The target is a serine/threonine protein phosphatase 2A regulatory subunit from Mesangiospermae.

Target sequence: MFLGELEEVLEATQEPEFQRCMVPFSRQIARCLNSSHFQVAERSLFLWNNDHVRNLITLNRKMILPIIFPALERNLRGHWNQAVQGLTLNVRKLFLDADQELFEECSLRFQESEAKEKEKRAKRELTWERLEDIAASKAISKEAVLVSQKFSFLGIPSSTSPRMAAGT

Starting minibinder sequence: SEEAKRLFPKVTRIFEEMMEFILADGDDDDDDVEEYIEDAEELFFILMEIVYEKEIREEEEERRRRQ

Predicted complex (target, then binder):
């Protein structure tokens, strides 16, 4: 997993050098934090156990926290693994203790974004309910096609071909 | 330098594994895959520059010690 070797390279990196890569670094970490593979999320959270890496992140928190904050909060809500949740809480507390004002700003922005997404999800769920009704109607048609295929195995010709209809 | 010789292969492996991770992620809801690929490429290039600049600084420090 690339996170271990990335940690080693960052240990050789000073703050001015880290500042050059911190944005793409943070975007990759946010993806790892939200991985469906809990080992990936867990390993990414272990980066904060490295004193040097943790210091680089904390010194640059004004750029980094806004990028990773949604991923941290999503882990608390939806991650089924208690170890990932616990590690996430520890990292969250480190940012809160380091800069409460920044943390609250990111939290407010996240809450606003989630309220917007909840509204969009509710709209999509109404649309999906409509599509489910349509799919149920088409599932009945699919069963009819499956029965027709069984009759084809018996050598009974199918004369309901769309080719007859397309002749018009 | 010995550190740069150690770090260059690590940066290359980081990029290769990161690309594998991005491409193996089966989440079809992730519309940002191309952005993550671009970020991985940017990260790789910057890390290579950092390691190269570290080697140059070490060579300059050795020259100053000999003077």
């Amino acid at each position: 997993m690339f996170l271990g070797e990335l940690e080693e390279v960052l240990e050789a990196t000073q703050e001015p050098e880290f500042q050059r890569c911190m944005v793409p670094f943070s975007r990759q970490i946010a993806r790892c934090l939200n991985s469906s593979h809990f080992q990936v999320a867990e390993r990414s959270l272990f980066l904060w156990n490295n004193d040097h890496v943790r210091n680089l992140i904390t010194l640059n928190r004004k750029m980094i926290l806004p990028i990773i904050f949604p991923a941290l909060e999503r882990n608390l809500r939806g991650h089924w693994n208690q170890a990932v949740q616990g590690l996430t809480l520890n990292v969250r507390k480190l940012f809160l203790d380091a800069d409460q004002e920044l943390f609250e700003e990111c939290s407010l922005r996240f809450q606003e974004s989630e309220a917007k997404e909840k509204e969009k999800r509710a709209k999509r769920e109404l649309t999906w309910e409509r599509l489910e009704d349509i799919a149920a109607s088409k599932a009945i048609s699919k069963e009819a096609v499956l029965v027709s295929q069984k009759f084809s195995f018996l050598g009974i010709p199918s004369s309901t071909s769309p080719r007859m209809a397309a002749g018009t | 330098s010995e550190e740069a010789k150690r770090l260059f292969p690590k940066v290359t492996r980081i990029f290769e594994e990161m690309m594998e991770f991005i491409l193996a992620d089966g989440d079809d809801d992730d519309d940002d895959v191309e952005e993550y690929i671009e970020d991985a490429e940017e990260l790789f290039f910057i890390l290579m520059e950092i390691v190269y600049e570290k080697e140059i600084r070490e060579e300059e420090e050795e020259r100053r010690r000999r003077q």

Every structure and every effect on binding here is a computational prediction, not a measurement.

## Positions 18, 22 and 35

The binder's Met18 rests against target Phe2 and Gln28, while its Ile22 and Glu35 only graze the surface. What's the verdict on Met18Ser, Ile22Asp and Glu35Trp?

Unfavourable, with much weaker predicted binding, so the starting design remains the running best. The mutant cannot be placed reliably on the target. Losing methionine's nonpolar cover over target Phe2 is one plausible cause.

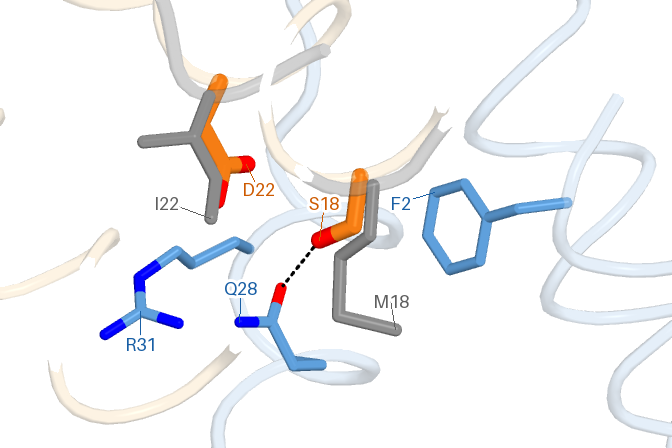
Met18Ser and Ile22Asp near target Phe2, Gln28 and Arg31, with old side chains gray, new ones orange and target residues blue. The close-ups each come from a single predicted structure, whose polar contacts are dashed; the text follows the consensus of the predictions, so the two can differ.

## Positions 21 and 53

Binder Phe21 sits among target Phe2, Arg31, Cys32 and Val40, and binder Glu53 pairs with target Arg20. Does the mutant with Phe21Ile and Glu53Asp bind less well than the running best?

Yes, far less well in the prediction. Aspartate keeps the salt bridge, but isoleucine reaches only target Val40. A short, branched side chain probably cannot span the patch that the ring covers.

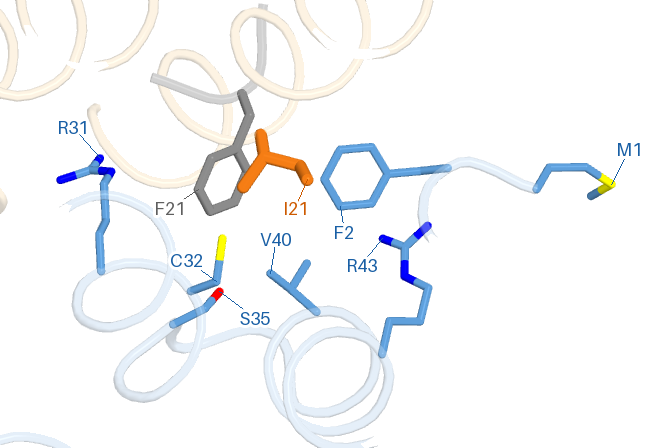
Phe21Ile among target residues including Phe2, Arg31, Cys32 and Val40.

## Positions 13, 17 and 46

Binder Arg13 forms a salt bridge with target Glu5, binder Glu17 hydrogen-bonds to the backbone of target Met1 and Phe2, and binder Ile46 touches target Arg20 and Cys21. How should a mutant with Arg13Lys, Glu17Arg and Ile46Phe rank against the running best?

Far below it in predicted binding. The salt bridge to target Glu5 moves from binder position 13 to 17, the backbone hydrogen bonds vanish, and Phe46 keeps isoleucine's partners. The new charge pair may not repay the lost bonds, or the ring may fit poorly.

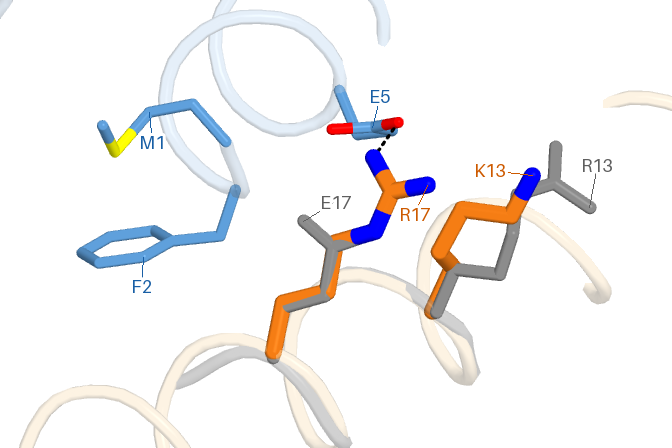
Glu17Arg and Arg13Lys beside target Met1, Phe2 and Glu5.

## Positions 42 and 50

The binder's Glu42 lies against target Pro24, and its Ile50 against target Glu17. What happens to binding with Glu42Phe and Ile50Tyr?

It is predicted to deteriorate sharply. Phe42 still meets the proline, while Tyr50 touches target Thr13 and Glu17 and hydrogen-bonds to the backbone of target Ala12. Elsewhere, despite some gains, binder Ile14 loses target Phe2 and binder Leu43 loses target Phe25. The added bulk may shift the helices out of a better fit.

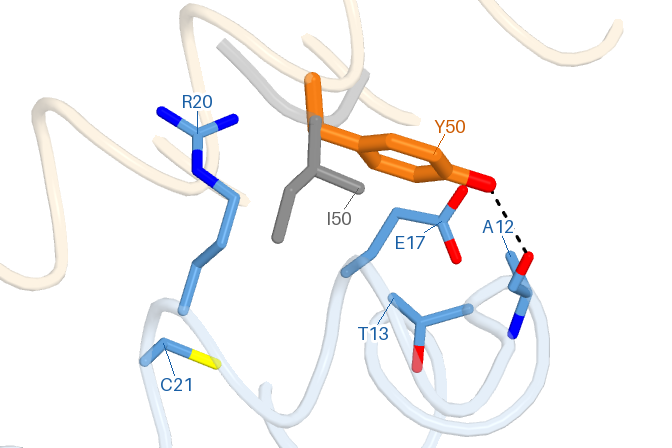
Ile50Tyr with target Ala12, Thr13, Glu17, Arg20 and Cys21.

## Positions 7 and 17

Binder Leu7 touches target Val9, and binder Glu17 reaches the backbone at the start of the target chain. Is binding better after Leu7Arg and Glu17Asp, or not?

It is not: predicted binding is far worse. Arg7 finds no lasting partner, and Asp17 loses the hydrogen bonds while staying near the negative charge of target Glu5. Binder Lys10 also loses its salt bridge to that glutamate, and binder Val11 leaves target Val9, suggesting a loosened first helix.

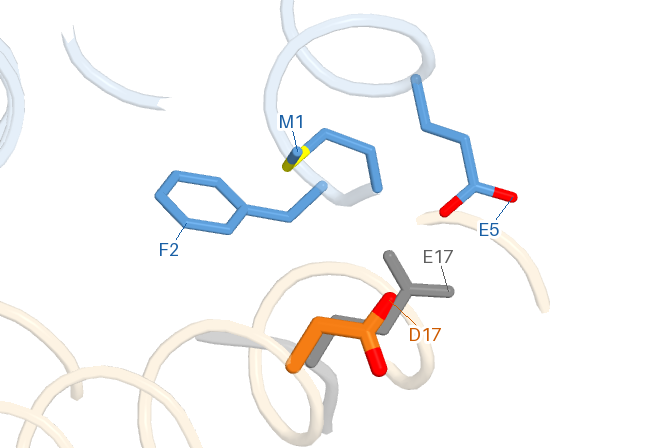
Glu17Asp beside target Met1, Phe2 and Glu5.

## Positions 36, 46 and 57

Binder Tyr36 contacts target Gln28 and Arg31, binder Ile46 meets target Arg20 and Cys21, and binder Arg57 pairs with target Glu17. What's the verdict on Tyr36Met, Ile46Ala and Arg57Met?

Neutral. Computed binding is about the same, and the swaps are not kept. Met36 retains target Arg31 and Ala46 retains target Cys21, but Met57 has no stable partner. New salt bridges, from binder Glu35 to target Arg31 and binder Glu42 to target Arg27, may offset the losses.

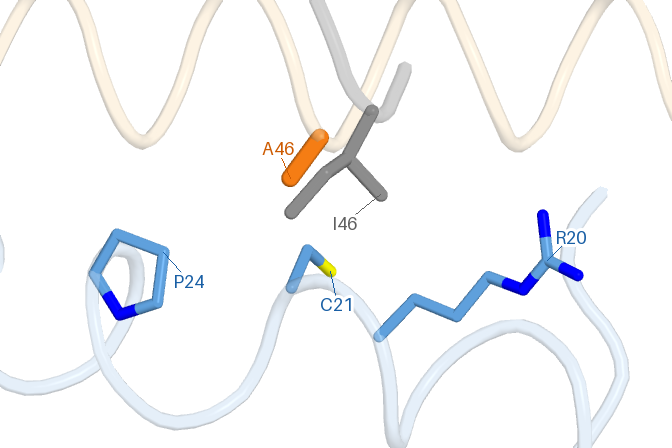
Ile46Ala near target Arg20, Cys21 and Pro24.

## Positions 17 and 22

Binder Glu17 bonds to the target's backbone close to target Glu5, and binder Ile22 brushes target Gln28 and Arg31. Does the mutant with Glu17Tyr and Ile22Gln bind less well than the running best?

Yes, it is expected to bind less well. Tyr17 lies against target Met1, Phe2 and Glu5 without the hydrogen bonds, and Gln22 makes no lasting contact. Removing the like-charge pairing may be outweighed by an awkward ring or the loss of isoleucine.

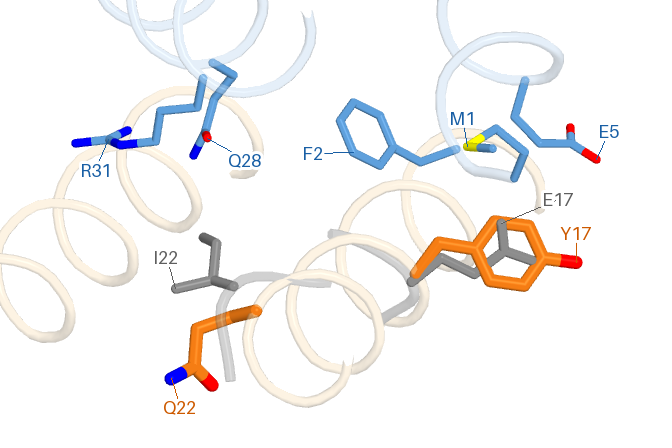
Glu17Tyr and Ile22Gln with target Met1, Phe2, Glu5, Gln28 and Arg31.

## Positions 25 and 52

The binder's Asp25 scarcely reaches target Arg31, and its Tyr52 has no regular partner. How should a mutant with Asp25Glu and Tyr52Arg rank against the running best?

Above it in predicted binding, and both swaps enter the new running best. Glu25 rests on target Ser35 and hydrogen-bonds to it and to target His37, while Arg52 stays unengaged. Glutamate's extra methylene probably brings the carboxylate within reach of this target loop, though an indirect effect of Arg52 is possible.

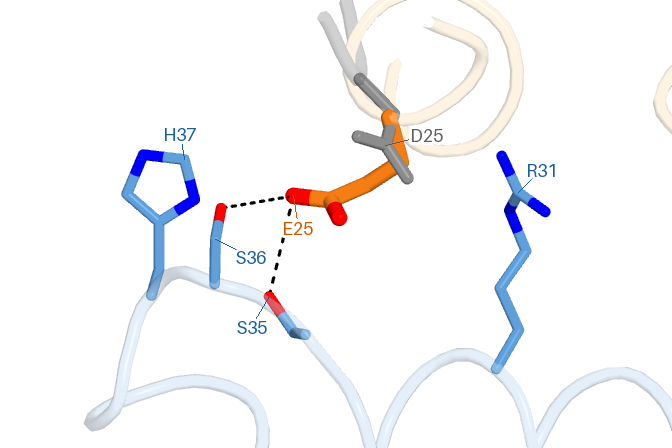
Asp25Glu beside target Arg31, Ser35, Ser36 and His37.

## Positions 13, 42 and 43

Binder Arg13 pairs with target Glu5, binder Glu42 touches target Pro24, and binder Leu43 nestles among target Cys21, Pro24 and Phe25. What happens to binding with Arg13His, Glu42Ala and Leu43Lys?

Predicted binding falls steeply, and no dependable bound arrangement emerges. Lysine is the likeliest cause, since burying a charge in a nonpolar patch is costly, but the other swaps may contribute.

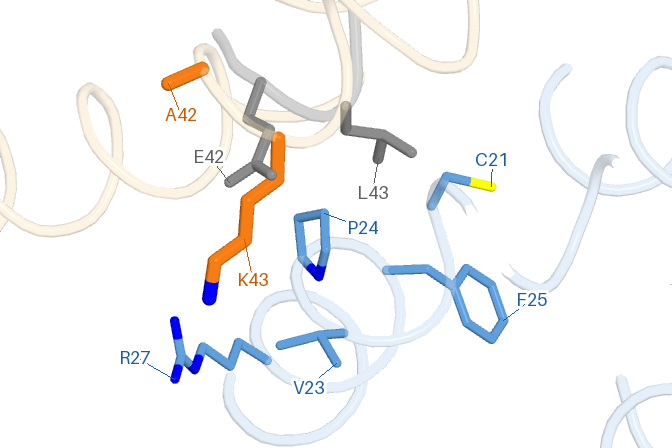
Leu43Lys and Glu42Ala laid onto the earlier design's pose, near target Cys21, Pro24, Phe25 and Arg27.

## Positions 10 and 14

Binder Lys10 bridges target Glu5 and Glu8, while binder Ile14 fits against the target helix around Leu6 and Val9. Is binding better after Lys10His and Ile14Lys, or not?

No, it is computed to be far worse, and the binder's placement becomes uncertain. Lys14 would put a charge against hydrophobic side chains, and a mostly neutral histidine would be a poor partner for the glutamates.

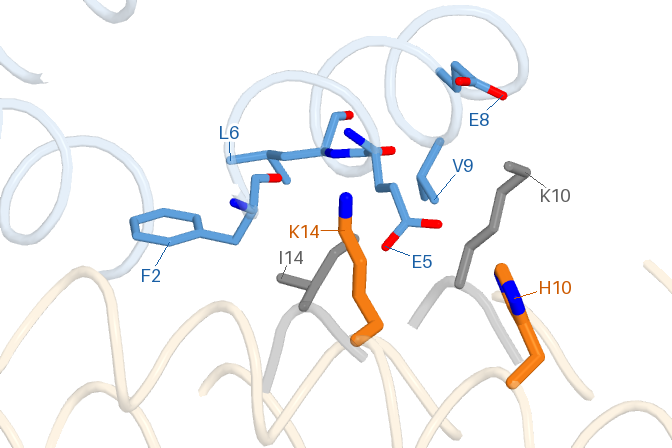
Ile14Lys and Lys10His laid onto the earlier design's pose, near target Phe2, Glu5, Leu6, Glu8 and Val9.

## Positions 17, 32 and 39

Binder Glu17 bonds to the backbone of target Phe2 near target Glu5, binder Asp32 has no settled contact, and binder Asp39 meets target Pro24 and Arg27. What's the verdict on Glu17Gly, Asp32Leu and Asp39Glu?

Favourable: predicted binding improves, and this mutant becomes the running best. Gly17 only skims target Phe2, Leu32 stays unengaged, and Glu39 keeps the salt bridge to target Arg27. Added contacts do not explain the gain. Less repulsion from target Glu5 could, as could the greater helix-forming tendency of leucine and glutamate over aspartate.

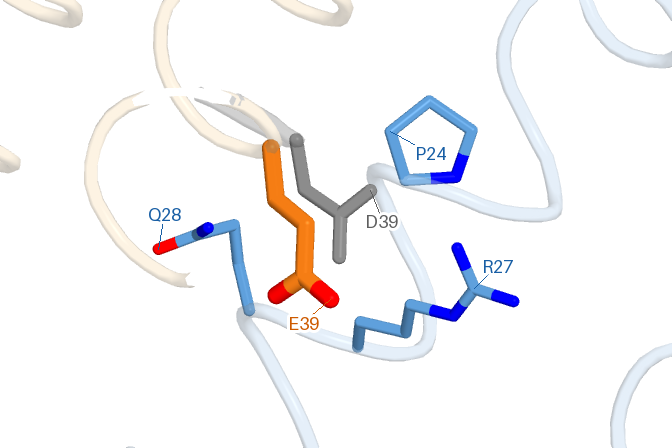
Asp39Glu beside target Pro24, Arg27 and Gln28.

## Positions 20, 23 and 67

The binder's Glu20, Leu23 and Gln67 make no consistent contact with the target. Does a mutant with Glu20Ala, Leu23Arg and Gln67Asn bind less well than the running best?

No, about as well by prediction, and the running best stands. The new side chains also stay off the interface, which probably explains the tolerance.

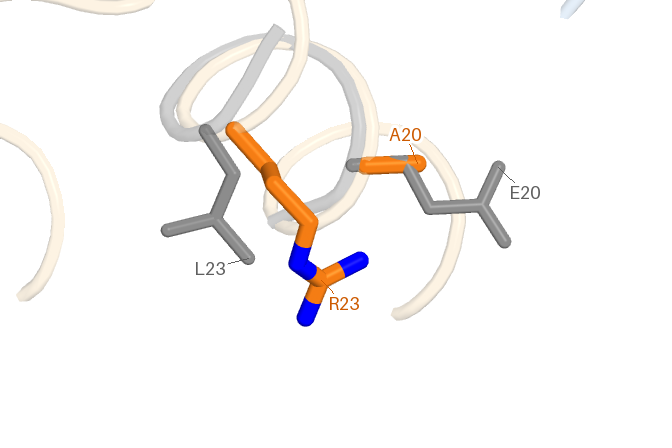
Glu20Ala and Leu23Arg, with no target residue close enough to draw.

## Positions 14 and 43

Binder Ile14 touches target Glu5, Leu6 and Val9, and binder Leu43 touches target Cys21, Pro24 and Phe25. How should a mutant with Ile14Leu and Leu43Thr rank against the running best?

Far below it in modelled binding. Leu14 contacts target Phe2 and Leu6 instead, Thr43 hardly reaches its patch, and binder Lys10 loses target Glu5. Neither swap adds charge, so size and shape seem to matter at one or both sites.

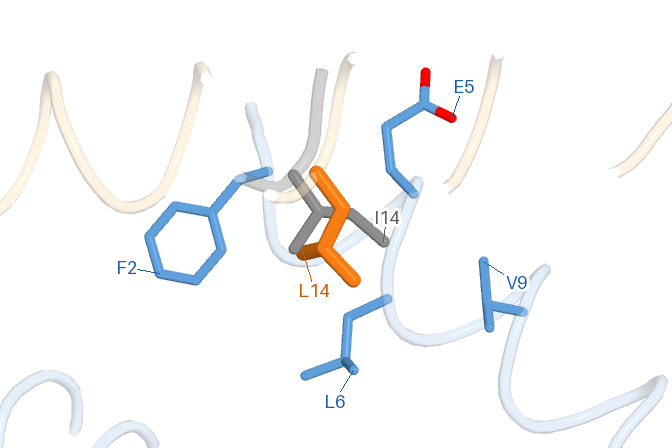
Ile14Leu among target Phe2, Glu5, Leu6 and Val9.

## Positions 17 and 25

Binder Gly17 skims target Phe2, and binder Glu25 hydrogen-bonds to target Ser35. What happens to binding when Gly17Glu and Glu25Asp restore the starting residues?

It is predicted to deteriorate. Binder Glu17 regains its backbone hydrogen bonds, along with its closeness to target Glu5, while Asp25 lets go of the loop. This supports a role for the longer acid at 25, the missing charge at 17, or both.

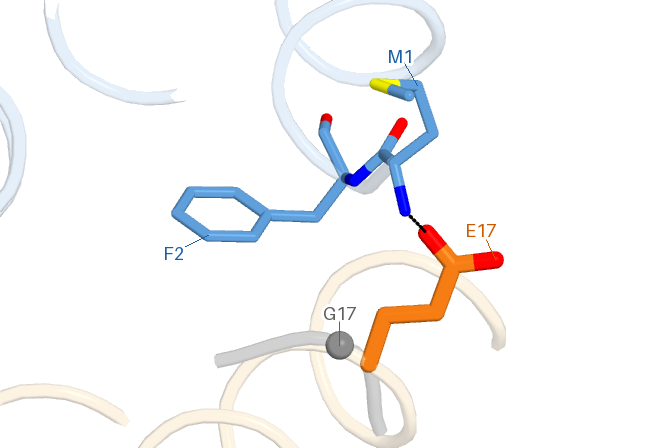
Gly17Glu beside target Met1 and Phe2.

## Positions 25, 40 and 53

Binder Glu25 bonds to target Ser35, binder Ala40 grazes target Gln28, and binder Glu53 pairs with target Arg20. Is binding better after Glu25Met, Ala40Gln and Glu53Gly, or not?

It is not, and the predicted drop is large. Gln40 gains a hydrogen bond to target Gln28, but Met25 and Gly53 hold on to nothing. The lost polar contacts probably outweigh the new one, and glycine may also weaken the second helix.

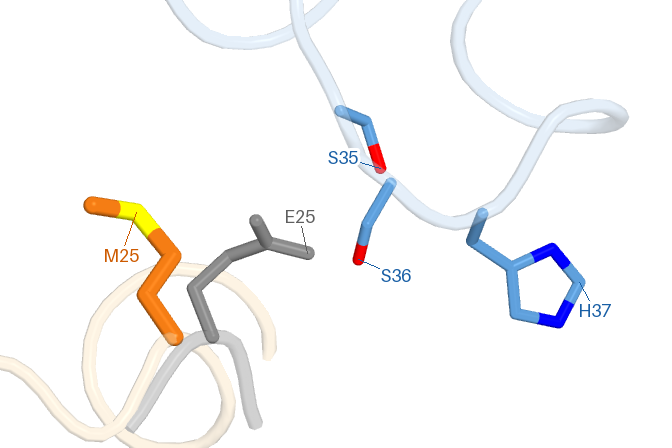
Glu25Met near target Ser35, Ser36 and His37.

## Positions 21, 36 and 50

Binder Phe21 spans target Phe2, Arg31, Cys32, Ser35 and Val40, binder Tyr36 leans on target Arg31, and binder Ile50 on target Glu17. What's the verdict on Phe21Met, Tyr36Gln and Ile50Lys?

Unfavourable, with far weaker computed binding. Gln36 and Lys50 keep their predecessors' partners, but Met21 misses target Ser35 and Val40, and binder Lys54 loses a hydrogen bond to the backbone of target Ala12. As with isoleucine at 21, incomplete cover of the patch is a likely contributor.

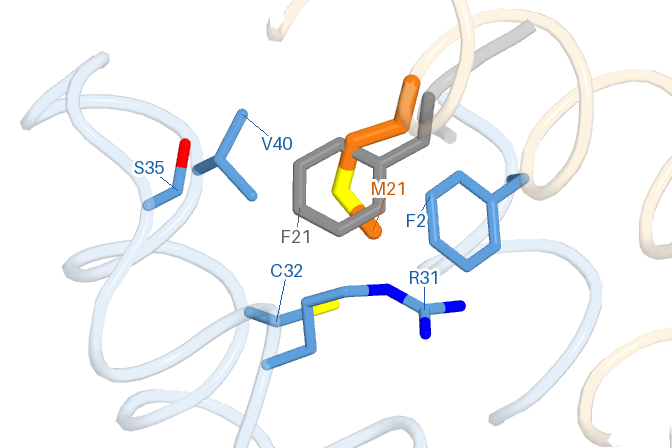
Phe21Met among target Phe2, Arg31, Cys32, Ser35 and Val40.

## Positions 10, 36 and 57

Binder Lys10 pairs with target Glu5 and Glu8, binder Tyr36 touches target Arg31, and binder Arg57 pairs with target Glu17. Does a mutant with Lys10Phe, Tyr36His and Arg57Glu bind less well than the running best?

No, it is predicted to bind about as well, though it is not carried forward. Phe10 lies across target Glu5, Glu8 and Val9, and His36 hydrogen-bonds to target Arg31. These contacts may balance the lost salt bridges and the like charges of binder Glu57 and target Glu17.

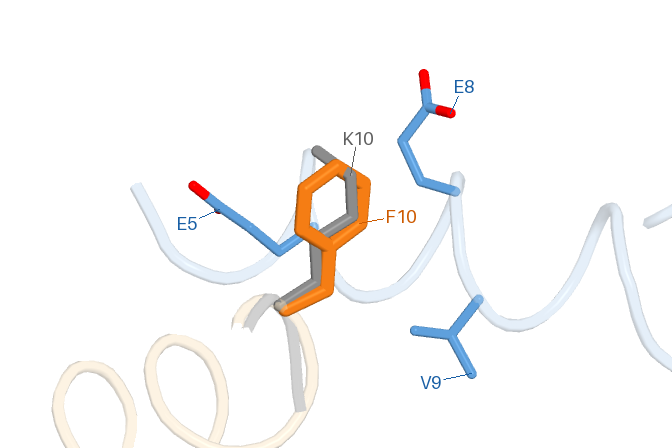
Lys10Phe beside target Glu5, Glu8 and Val9.

## Positions 31 and 36

The binder's Asp31 has no lasting partner, and its Tyr36 rests on target Arg31. How should a mutant with Asp31Pro and Tyr36Lys rank against the running best?

Roughly level in predicted binding, so the running best is unchanged. Pro31 stays off the interface, and Lys36 still lies against target Arg31, suggesting that this contact needs no aromatic ring.

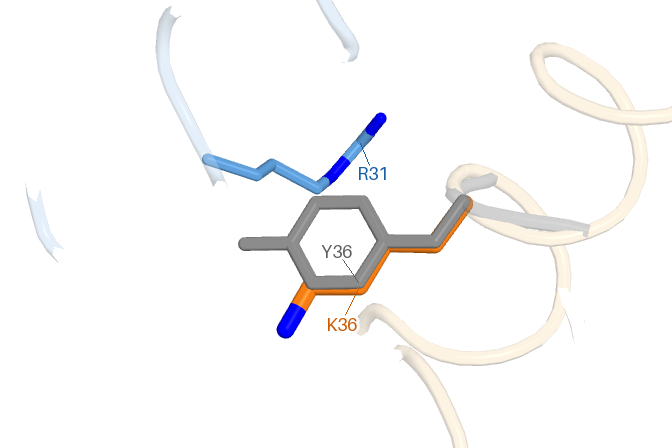
Tyr36Lys beside target Arg31.

## The overall best

Which design comes out ahead? It is the one carrying Glu17Gly, Asp25Glu, Asp32Leu, Asp39Glu and Tyr52Arg, which is predicted to bind far better than the start and has a confidently modelled interface.

Final sequence: SEEAKRLFPKVTRIFEGMMEFILAEGDDDDDLVEEYIEEAEELFFILMEIVREKEIREEEEERRRRQ

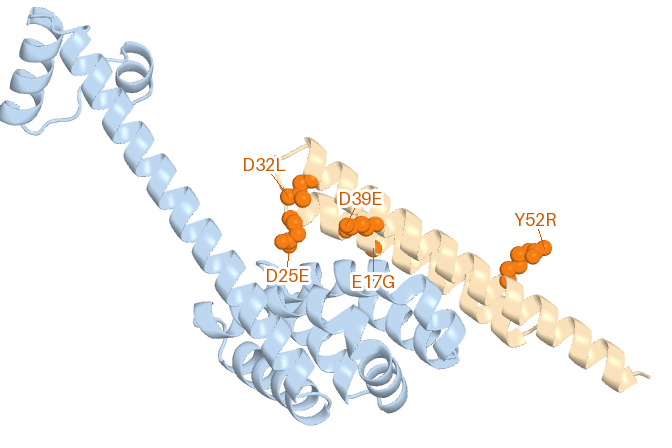
The whole final complex, with the target pale blue, the binder pale orange and side chains that differ from the start as orange spheres.

What does this target want from a binder? Because the swaps come in groups, each position's role is an inference, but the predictions favour a closely fitted hydrophobic core. Binder Ile14 lies on target Leu6 and Val9, binder Met18 on target Phe2, binder Phe21 across the patch from target Phe2 to Val40, and binder Leu43 on target Cys21, Pro24 and Phe25. Every mutant that alters one of these fares far worse.

Around that core, the predictions favour glutamate at binder position 25, long enough to reach target Ser35, and glycine at 17 in the company of Leu32 and Glu39. Complementary charges line the edges: binder Lys10 and Arg13 face the acidic patch of target Glu5 and Glu8, binder Glu39 faces target Arg27, and binder Glu49 and Glu53 face target Arg20. Binder position 36 accepts varied side chains, as do outlying positions such as 20, 23 and 67 in the swaps tried, and the salt bridges at 10 and 57 appear replaceable when other contacts compensate.

The predictions argue against putting charged or small polar residues in the core, removing the ring at 21, shortening or losing the acid at 25, and adding bulky aromatics around 42, 46 and 50.